# Minibinder mutations at a charged site on a Malassezia glutaredoxin-like protein

The site on this glutaredoxin-like protein from Malassezia offered little hydrophobic surface. It was rich in arginine, lysine and histidine, with an aspartate among them and a tyrosine on a loop. A binder had to pack against that ring while accommodating charged groups that water already solvates well. All structures here were modelled, and every verdict on binding is a prediction drawn from the modelled interface, not a measurement.

Target sequence: MARALSSCAQKPHLTLFTGTHCSLCDDMKEVLDTVRLTTPFTLALYNIRDDSAPNVKHWRRKYQYDIPVLHVRWGAARSEDDYGTELVRHRAEAGALAEALLRSRPSESQPSRV

Starting binder, 93 residues: NELLRELRRALRRDWRFYKRVMRRFGIREARILDYEFEYDEEFGNWEADLKVRIDGREYSLELIIEDGRFKPAEVSPEEPEISEILAEIRRLQ

The predicted pose of the binder on its target:
């Protein structure tokens, strides 16, 4: 019998790509604090200036001039560096970000029809 | 070939924009000394590898196409002033 999954498995995991000396990154963290009051998520920081971070050369080339960049993953990580998909970069407003986060949630599986 | 001509045209268009932003930061001279196009398998799009001179200093600047524009991906040597300008370019594109 299929039932709704537990709420813990339904939380999105967010990764915020950051660096050093980044005031926009600090601003985004404040926005996330506000969003968290109404919209649950987990959060990890990924510092593209940390040479020991996994695959950091790739993410530095991709994002070093765009930080902060926020990714969302719904569900289990498919690999060590599964940071999901981009949700927003540079700046965000709390209300719009909360809406975007909820919109990013994948649909539950549905009965196959064709 | 036609693709290379389109890449050159895009690079010239985008470099004009780069120079405008650089002037806002007080840069007096910025020019491309040499460039090469290469397909970047990691990012799945075309890359331009530039040698540029900015106010008498030379840099290697890597750009990758994203959303139809050459976007900065890396610069060597790294310098805070140059990195700040590249970040502003990303925000304005």
């Amino acid at each position: 019998m299929a039932r709704a999954l537990s709420s813990c498995a339904q939380k999105p995991h967010l990764t915020l790509f950051t660096g050093t000396h980044c005031s926009l990154c600090d601003d985004m963290k404040e926005v996330l604090d506000t969003v968290r009051l109404t919209t649950p998520f987990t959060l990890a920081l990924y510092n593209i200036r940390d040479d020991s971070a996994p695959n950091v050369k790739h993410w530095r080339r991709k994002y070093q001039y765009d930080i902060p960049v926020l990714h969302v993953r719904w569900g289990a990580a498919r690999s060590e560096d599964d940071y999901g998909t981009e949700l927003v970069r540079h700046r965000a407003e709390a209300g719009a970000l909360a809406e975007a986060l909820l919109r990013s949630r994948p649909s539950e599986s549905q009965p196959s029809r064709v | 070939n036609e693709l290379l001509r389109e890449l050159r045209r895009a690079l010239r268009r985008d470099w004009r924009f780069y120079k405008r932003v650089m002037r806002r930061f007080g840069i007096r001279e910025a020019r491309i000394l040499d460039y090469e196009f290469e397909y970047d398998e990691e990012f799945g799009n075309w890359e331009a590898d530039l040698k540029v001179r900015i106010d008498g200093r030379e840099y290697s600047l890597e750009l990758i196409i994203e959303d139809g524009r050459f976007k900065p991906a890396e610069v060597s040597p790294e310098e805070p002033e140059i990195s700040e300008i590249l970040a502003e370019i990303r925000r304005l594109q």

In the starting model, binder Pro72, Leu86, Ala87 and Arg90 surrounded target Tyr65, while binder Ala73 and Val75 made backbone hydrogen bonds to target Gln64 and Tyr65, respectively. Target Arg61 formed salt bridges with binder Asp40, Glu42, Glu47 and Glu62. Binder Phe43 lay against a target helix, and binder Glu78 paired with target Arg49.

## Ile27→Val and Ser83→Leu

The mutant carrying Ile27→Val and Ser83→Leu ranked far worse than the starting design. Binder Ile27, in a loop, had no consistent target contact, and Ser83, in the second helix, only grazed target Tyr65. The mutant could not be placed reliably on the target, and those sparse contacts did not explain why.

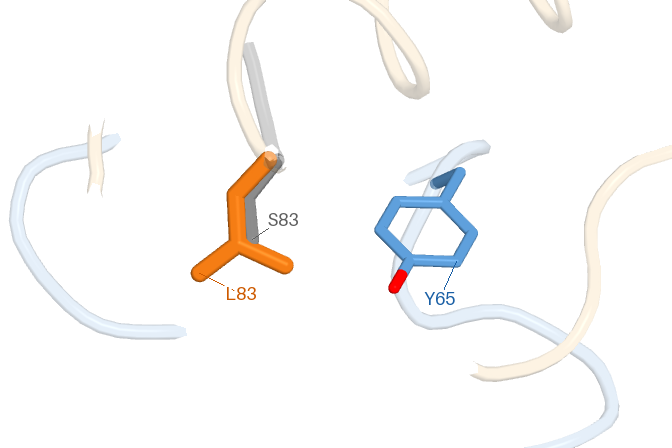
Binder Ser83→Leu near target Tyr65, overlaid on the earlier design's pose, with the old side chain gray, the new one orange and target residues blue. Throughout, dashed lines are the polar contacts of just the one model drawn; only those that persist from model to model count as bonds in the text.

## Ser83→Glu and Leu86→Met

Together, Ser83→Glu and Leu86→Met were predicted to destabilize the complex greatly. Both positions lay in the binder's second helix, where Leu86 had rested against target Tyr65. No dependable binding arrangement emerged. A new charge near the ring, a more flexible side chain against it, or both may have disturbed the packing.

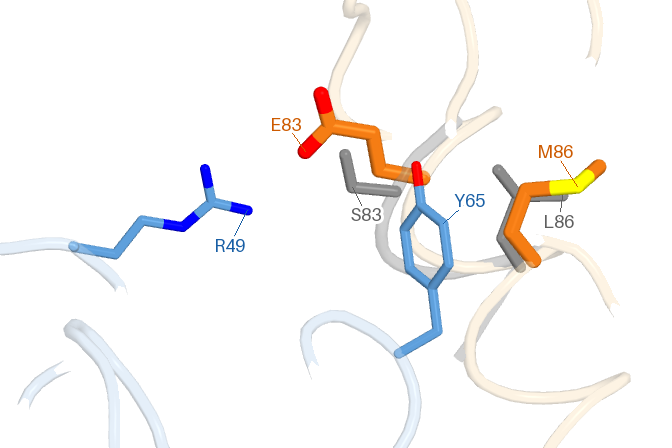
Binder Ser83→Glu and Leu86→Met with target Arg49 and Tyr65.

## Ala73→Tyr and Leu86→Trp

Combining Ala73→Tyr with Leu86→Trp gave a much worse ranking. Binder Ala73, in the fourth strand, had hydrogen-bonded through its backbone to target Gln64, and binder Leu86 had met target Tyr65. Large aromatic rings might have crowded this region, but the mutant's placement was too uncertain to show it.

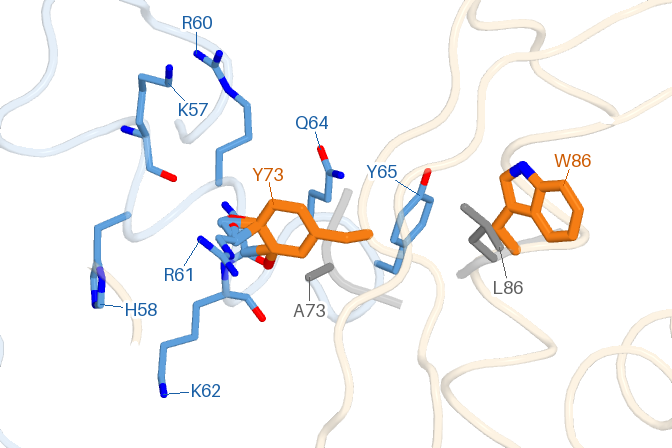
Binder Ala73→Tyr and Leu86→Trp amid target residues including Arg61, Gln64 and Tyr65.

## Phe17→Leu and Asp40→Ser

The Phe17→Leu and Asp40→Ser mutant ranked better and became the best design so far. Binder position 17, in the first helix, had no persistent target contact with either side chain. In the first strand, serine gave up the salt bridge from binder Asp40 to target Arg61, and binder Ala73 now packed against that arginine.

With other acidic partners available to the arginine, the aspartate may have been dispensable. The helix mutation could also have adjusted the binder's own fold, so neither could be credited alone. Both were carried forward.

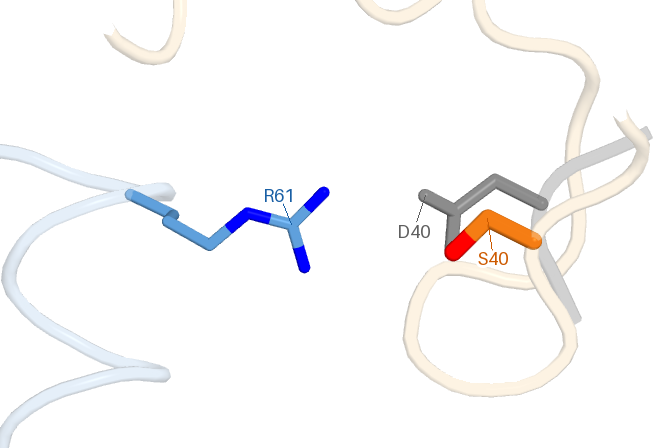
Binder Asp40→Ser with target Arg61.

## Glu78→Pro

Glu78→Pro was predicted to destabilize the complex relative to the new best design. The glutamate had reached from a binder loop to form a salt bridge with target Arg49, whereas proline made no lasting contact. Losing that charge pair was the simplest explanation, although proline could also have constrained the loop unfavorably.

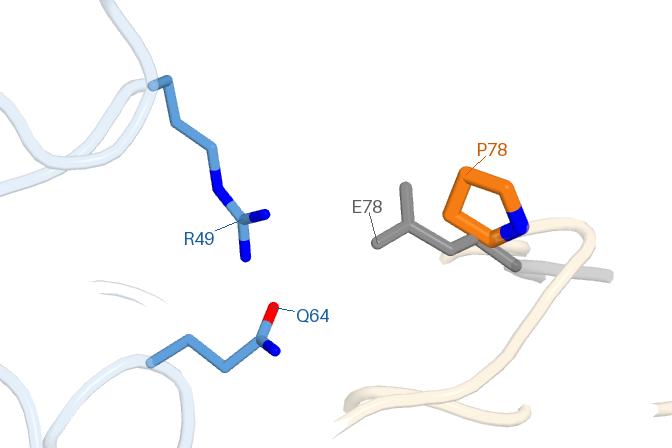
Binder Glu78→Pro with target Arg49 and Gln64.

## Glu47→Arg and Ala73→Gly

With Glu47→Arg and Ala73→Gly, the design ranked far worse. Binder Glu47, in the second strand, had paired with target Arg61, against which binder Ala73 also packed. The mutant had no trustworthy bound model. Reversing the charge could have repelled the target arginine, while glycine removed a packing methyl group and may have loosened its strand.

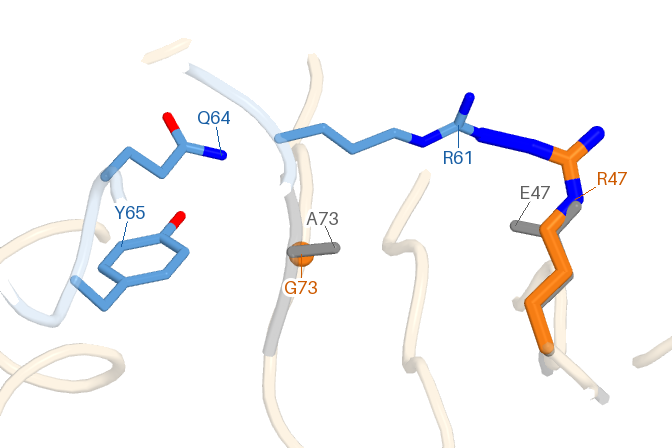
Binder Glu47→Arg and Ala73→Gly with target Arg61, Gln64 and Tyr65.

## Arg90→His

Arg90→His alone was predicted to destabilize the complex severely. From the binder's second helix, Arg90 had packed against target Tyr65 and Asp66 and formed a salt bridge with the latter, despite the like charge of target Arg89 nearby. With histidine, the binder's position became uncertain. Shorter and mostly neutral, histidine probably supplied neither the reach nor the charge that suited this spot.

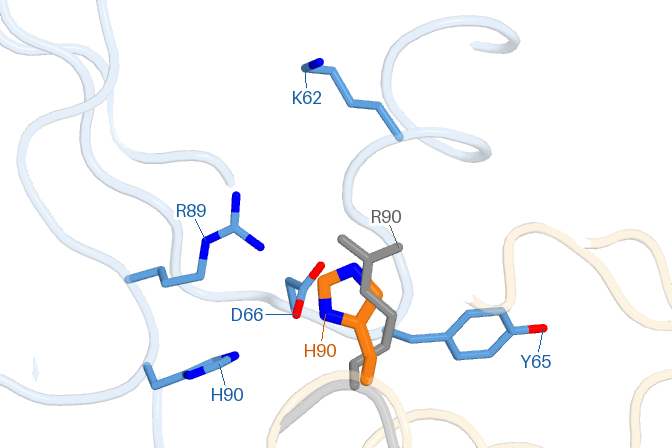
Binder Arg90→His, overlaid on the earlier pose, with target Lys62, Tyr65, Asp66, Arg89 and His90.

## Phe43→Glu and Glu78→Trp

A far worse ranking followed Phe43→Glu and Glu78→Trp. Binder Phe43 had extended from a loop to lie against target His58, Arg61 and Lys62. The mutations removed both that ring and the acidic partner of target Arg49, and no reliable complex was modelled. Either loss could have mattered; adding an acid beside the basic helix did not rescue this pair.

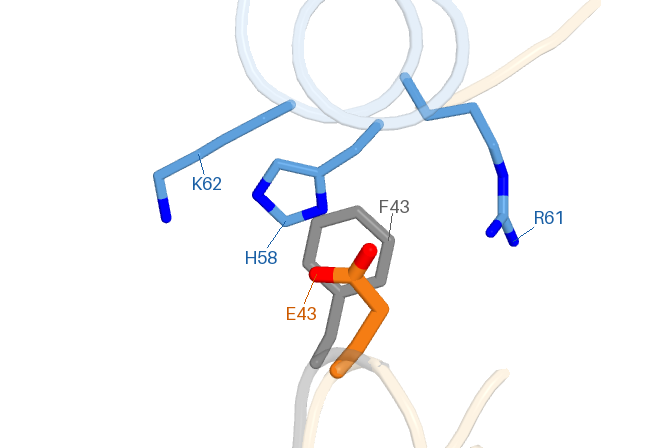
Binder Phe43→Glu, superimposed on the earlier pose, with target His58, Arg61 and Lys62.

## Ala73→Lys

Ala73→Lys ranked worse than the best design so far. Lysine kept the backbone hydrogen bond to target Gln64 but lost alanine's packing against target Arg61. Binder Glu74 gained a salt bridge to that arginine, which was evidently not enough to compensate. A small, neutral side chain probably fitted beside the arginine better than a long, positive one.

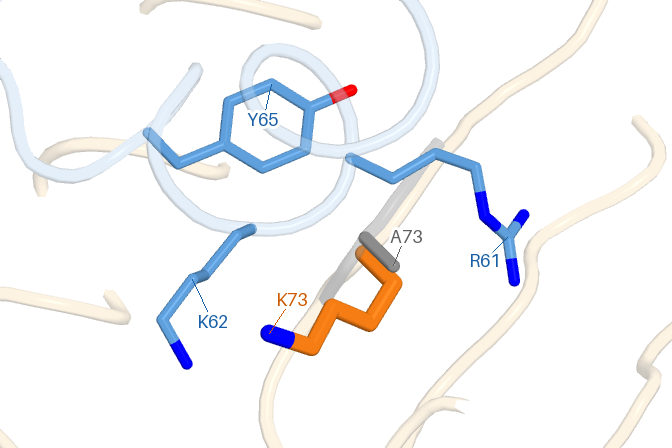
Binder Ala73→Lys with target Arg61, Lys62 and Tyr65.

## Ala73→Phe and Glu78→Gly

For Ala73→Phe with Glu78→Gly, the prediction was a large destabilization. Phenylalanine added bulk where binder Ala73 had met target Arg61 and Gln64, and glycine removed the charge that had paired with target Arg49. The new contacts could not be established. The result agreed with the single mutations at both positions, without showing which mattered more.

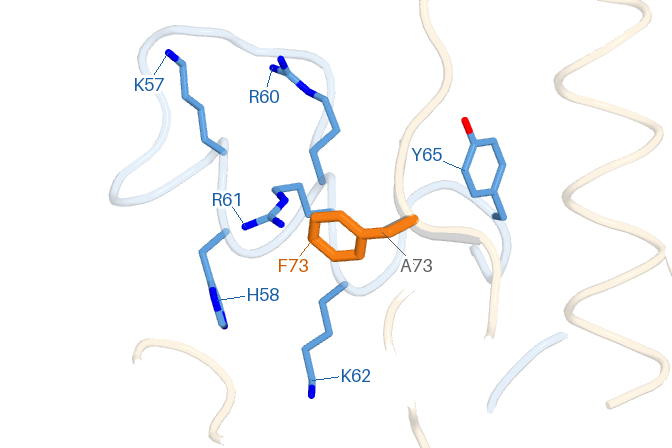
Binder Ala73→Phe, overlaid on the earlier pose, with target residues including His58, Arg61 and Tyr65.

## Ile64→Val and Leu86→Lys

The mutant with Ile64→Val and Leu86→Lys ranked much worse. Binder Ile64, in the third strand, had only brushed target Arg61, whereas binder Leu86 had packed against target Tyr65. Putting a positive charge into that hydrophobic contact seemed the likelier cause, but the mutations were not separated and the bound geometry was unresolved.

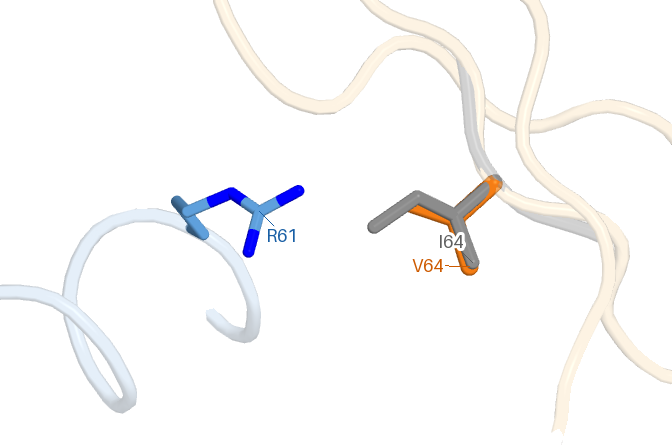
Binder Ile64→Val, superimposed on the earlier pose, with target Arg61.

## Glu62→Ala

Glu62→Ala was predicted to stabilize the complex, and it joined Phe17→Leu and Asp40→Ser in the best design so far. In the binder's third strand, a salt bridge to target Arg61 gave way to a glancing contact, and binder Glu42 also lost its bridge to that arginine. Binder Lys71 gained a hydrogen bond to the backbone of target Lys62 and a salt bridge with target Asp66, although binder Glu66 now lay near that aspartate's like charge.

Thinning the acidic cluster may have relieved repulsion within the binder and let the interface settle differently. The new favorable contacts appeared away from the mutated side chain.

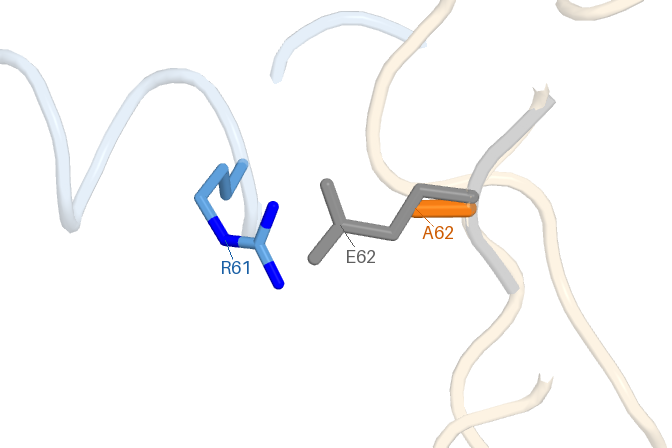
Binder Glu62→Ala with target Arg61.

## Phe43→Tyr and Leu86→Asp

Phe43→Tyr paired with Leu86→Asp ranked far worse than the updated design. One mutation added a hydroxyl to the binder ring lying against target His58, Arg61 and Lys62; the other replaced a hydrophobic partner of target Tyr65 with a short acid. The second was the harsher chemical change, but without a credible bound model or separate mutants, neither could be blamed alone.

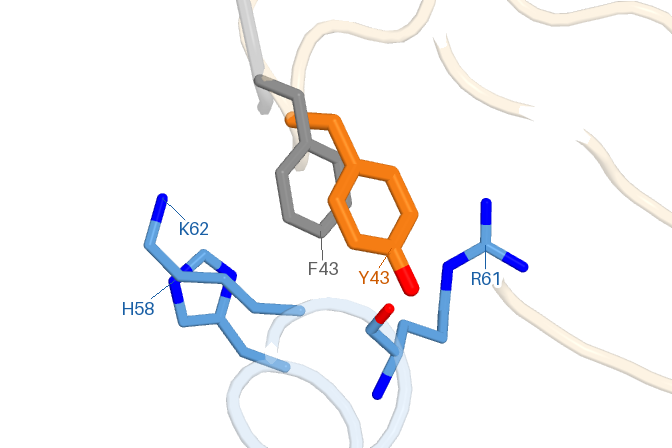
Binder Phe43→Tyr, overlaid on the earlier pose, with target His58, Arg61 and Lys62.

## Ser83→Glu

On its own, Ser83→Glu ranked worse. Where the binder's serine had scarcely reached target Tyr65, glutamate packed against the ring and formed a salt bridge with target Arg49. These added contacts did not explain the outcome. One possibility was that partly removing the carboxylate from water cost more than the new interactions returned.

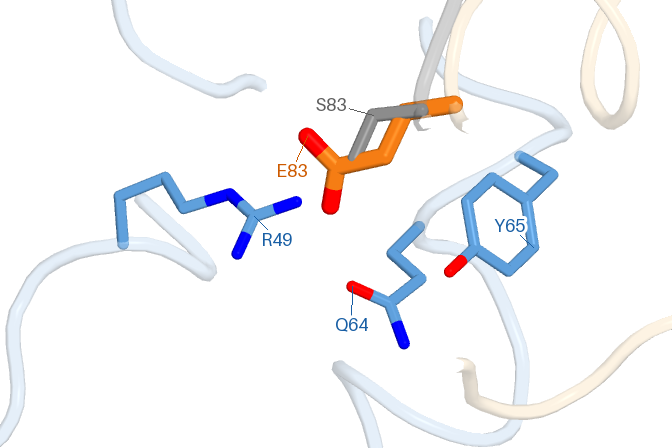
Binder Ser83→Glu with target Arg49, Gln64 and Tyr65.

## Glu66→Gln and Leu86→Tyr

Glu66→Gln and Leu86→Tyr together were predicted to destabilize the complex sharply. Neutralizing binder Glu66, in the third strand, removed a like charge near target Asp66 but also a salt bridge with target Arg89, leaving only a faint contact with target Lys62. Binder Tyr86 still packed against target Tyr65.

Elsewhere, binder Lys71 lost its bonds to target Lys62 and Asp66, and binder Glu74 stopped packing against target Arg61. Either the altered charge or the larger ring could have shifted this network.

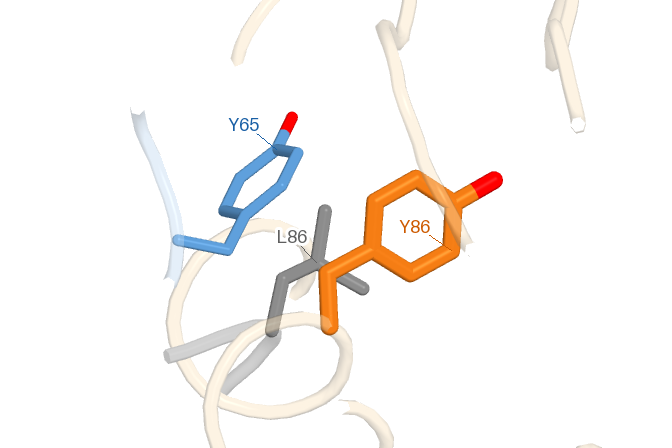
Binder Leu86→Tyr with target Tyr65.

## Leu86→Pro

The Leu86→Pro mutant ranked far worse. Binder Leu86 had supported target Tyr65 from within the second helix, and with proline there the binder found no well-defined position. Proline lacks the backbone amide hydrogen that a helix uses, so it may have distorted the helix as well as removing leucine's packing surface.

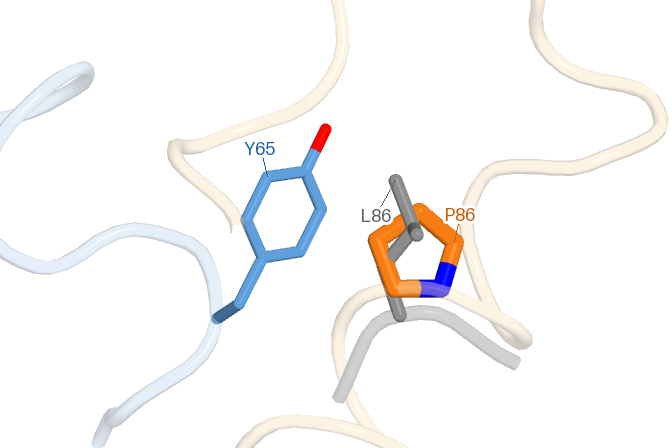
Binder Leu86→Pro, superimposed on the earlier pose, with target Tyr65.

## The design with Phe17→Leu, Asp40→Ser and Glu62→Ala

The best design overall carried Phe17→Leu, Asp40→Ser and Glu62→Ala. It ranked far better than the start, and its interface was predicted with confidence.

Final sequence: NELLRELRRALRRDWRLYKRVMRRFGIREARILDYEFEYSEEFGNWEADLKVRIDGREYSLALIIEDGRFKPAEVSPEEPEISEILAEIRRLQ

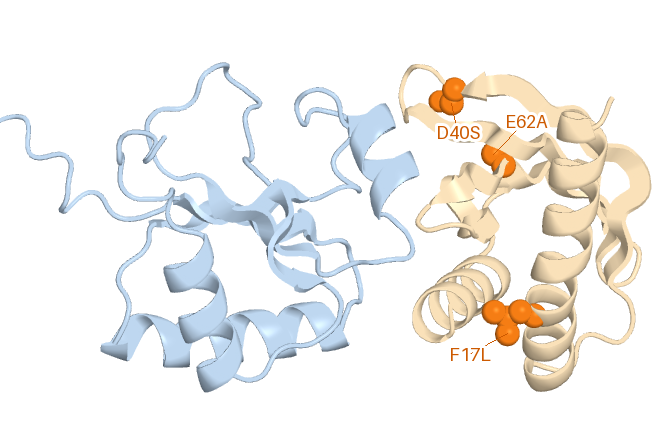
The whole final complex, with the target pale blue, the binder pale orange and the side chains that differ from the start as orange spheres.

## What the predictions favored

Around target Tyr65, the predictions favored packing from binder Pro72, Leu86 and Ala87, with a long, positive Arg90 that also reached target Asp66. Every mutant that replaced Leu86 ranked far worse, although only proline was tested alone. Along the target helix, the best design kept an aromatic Phe43 and a small Ala73, with binder Glu42 hydrogen-bonded to target His58. Binder Arg91 added packing against target Leu24 and His90.

The placement of charge appeared to matter more than its amount. Binder Glu47 and Glu74 paired with target Arg61, binder Glu78 with target Arg49, binder Glu66 with target Arg89, and binder Lys71 with target Asp66. A small, neutral residue was favored over an acid at binder position 62, and possibly at 40.

The single mutations argued against lysine at binder position 73, proline at 78 or 86, glutamate at 83 and histidine at 90. Less directly, the paired mutations argued against glycine or aromatic bulk at 73, charge at 86, an acid at 43 and a positive side chain at 47.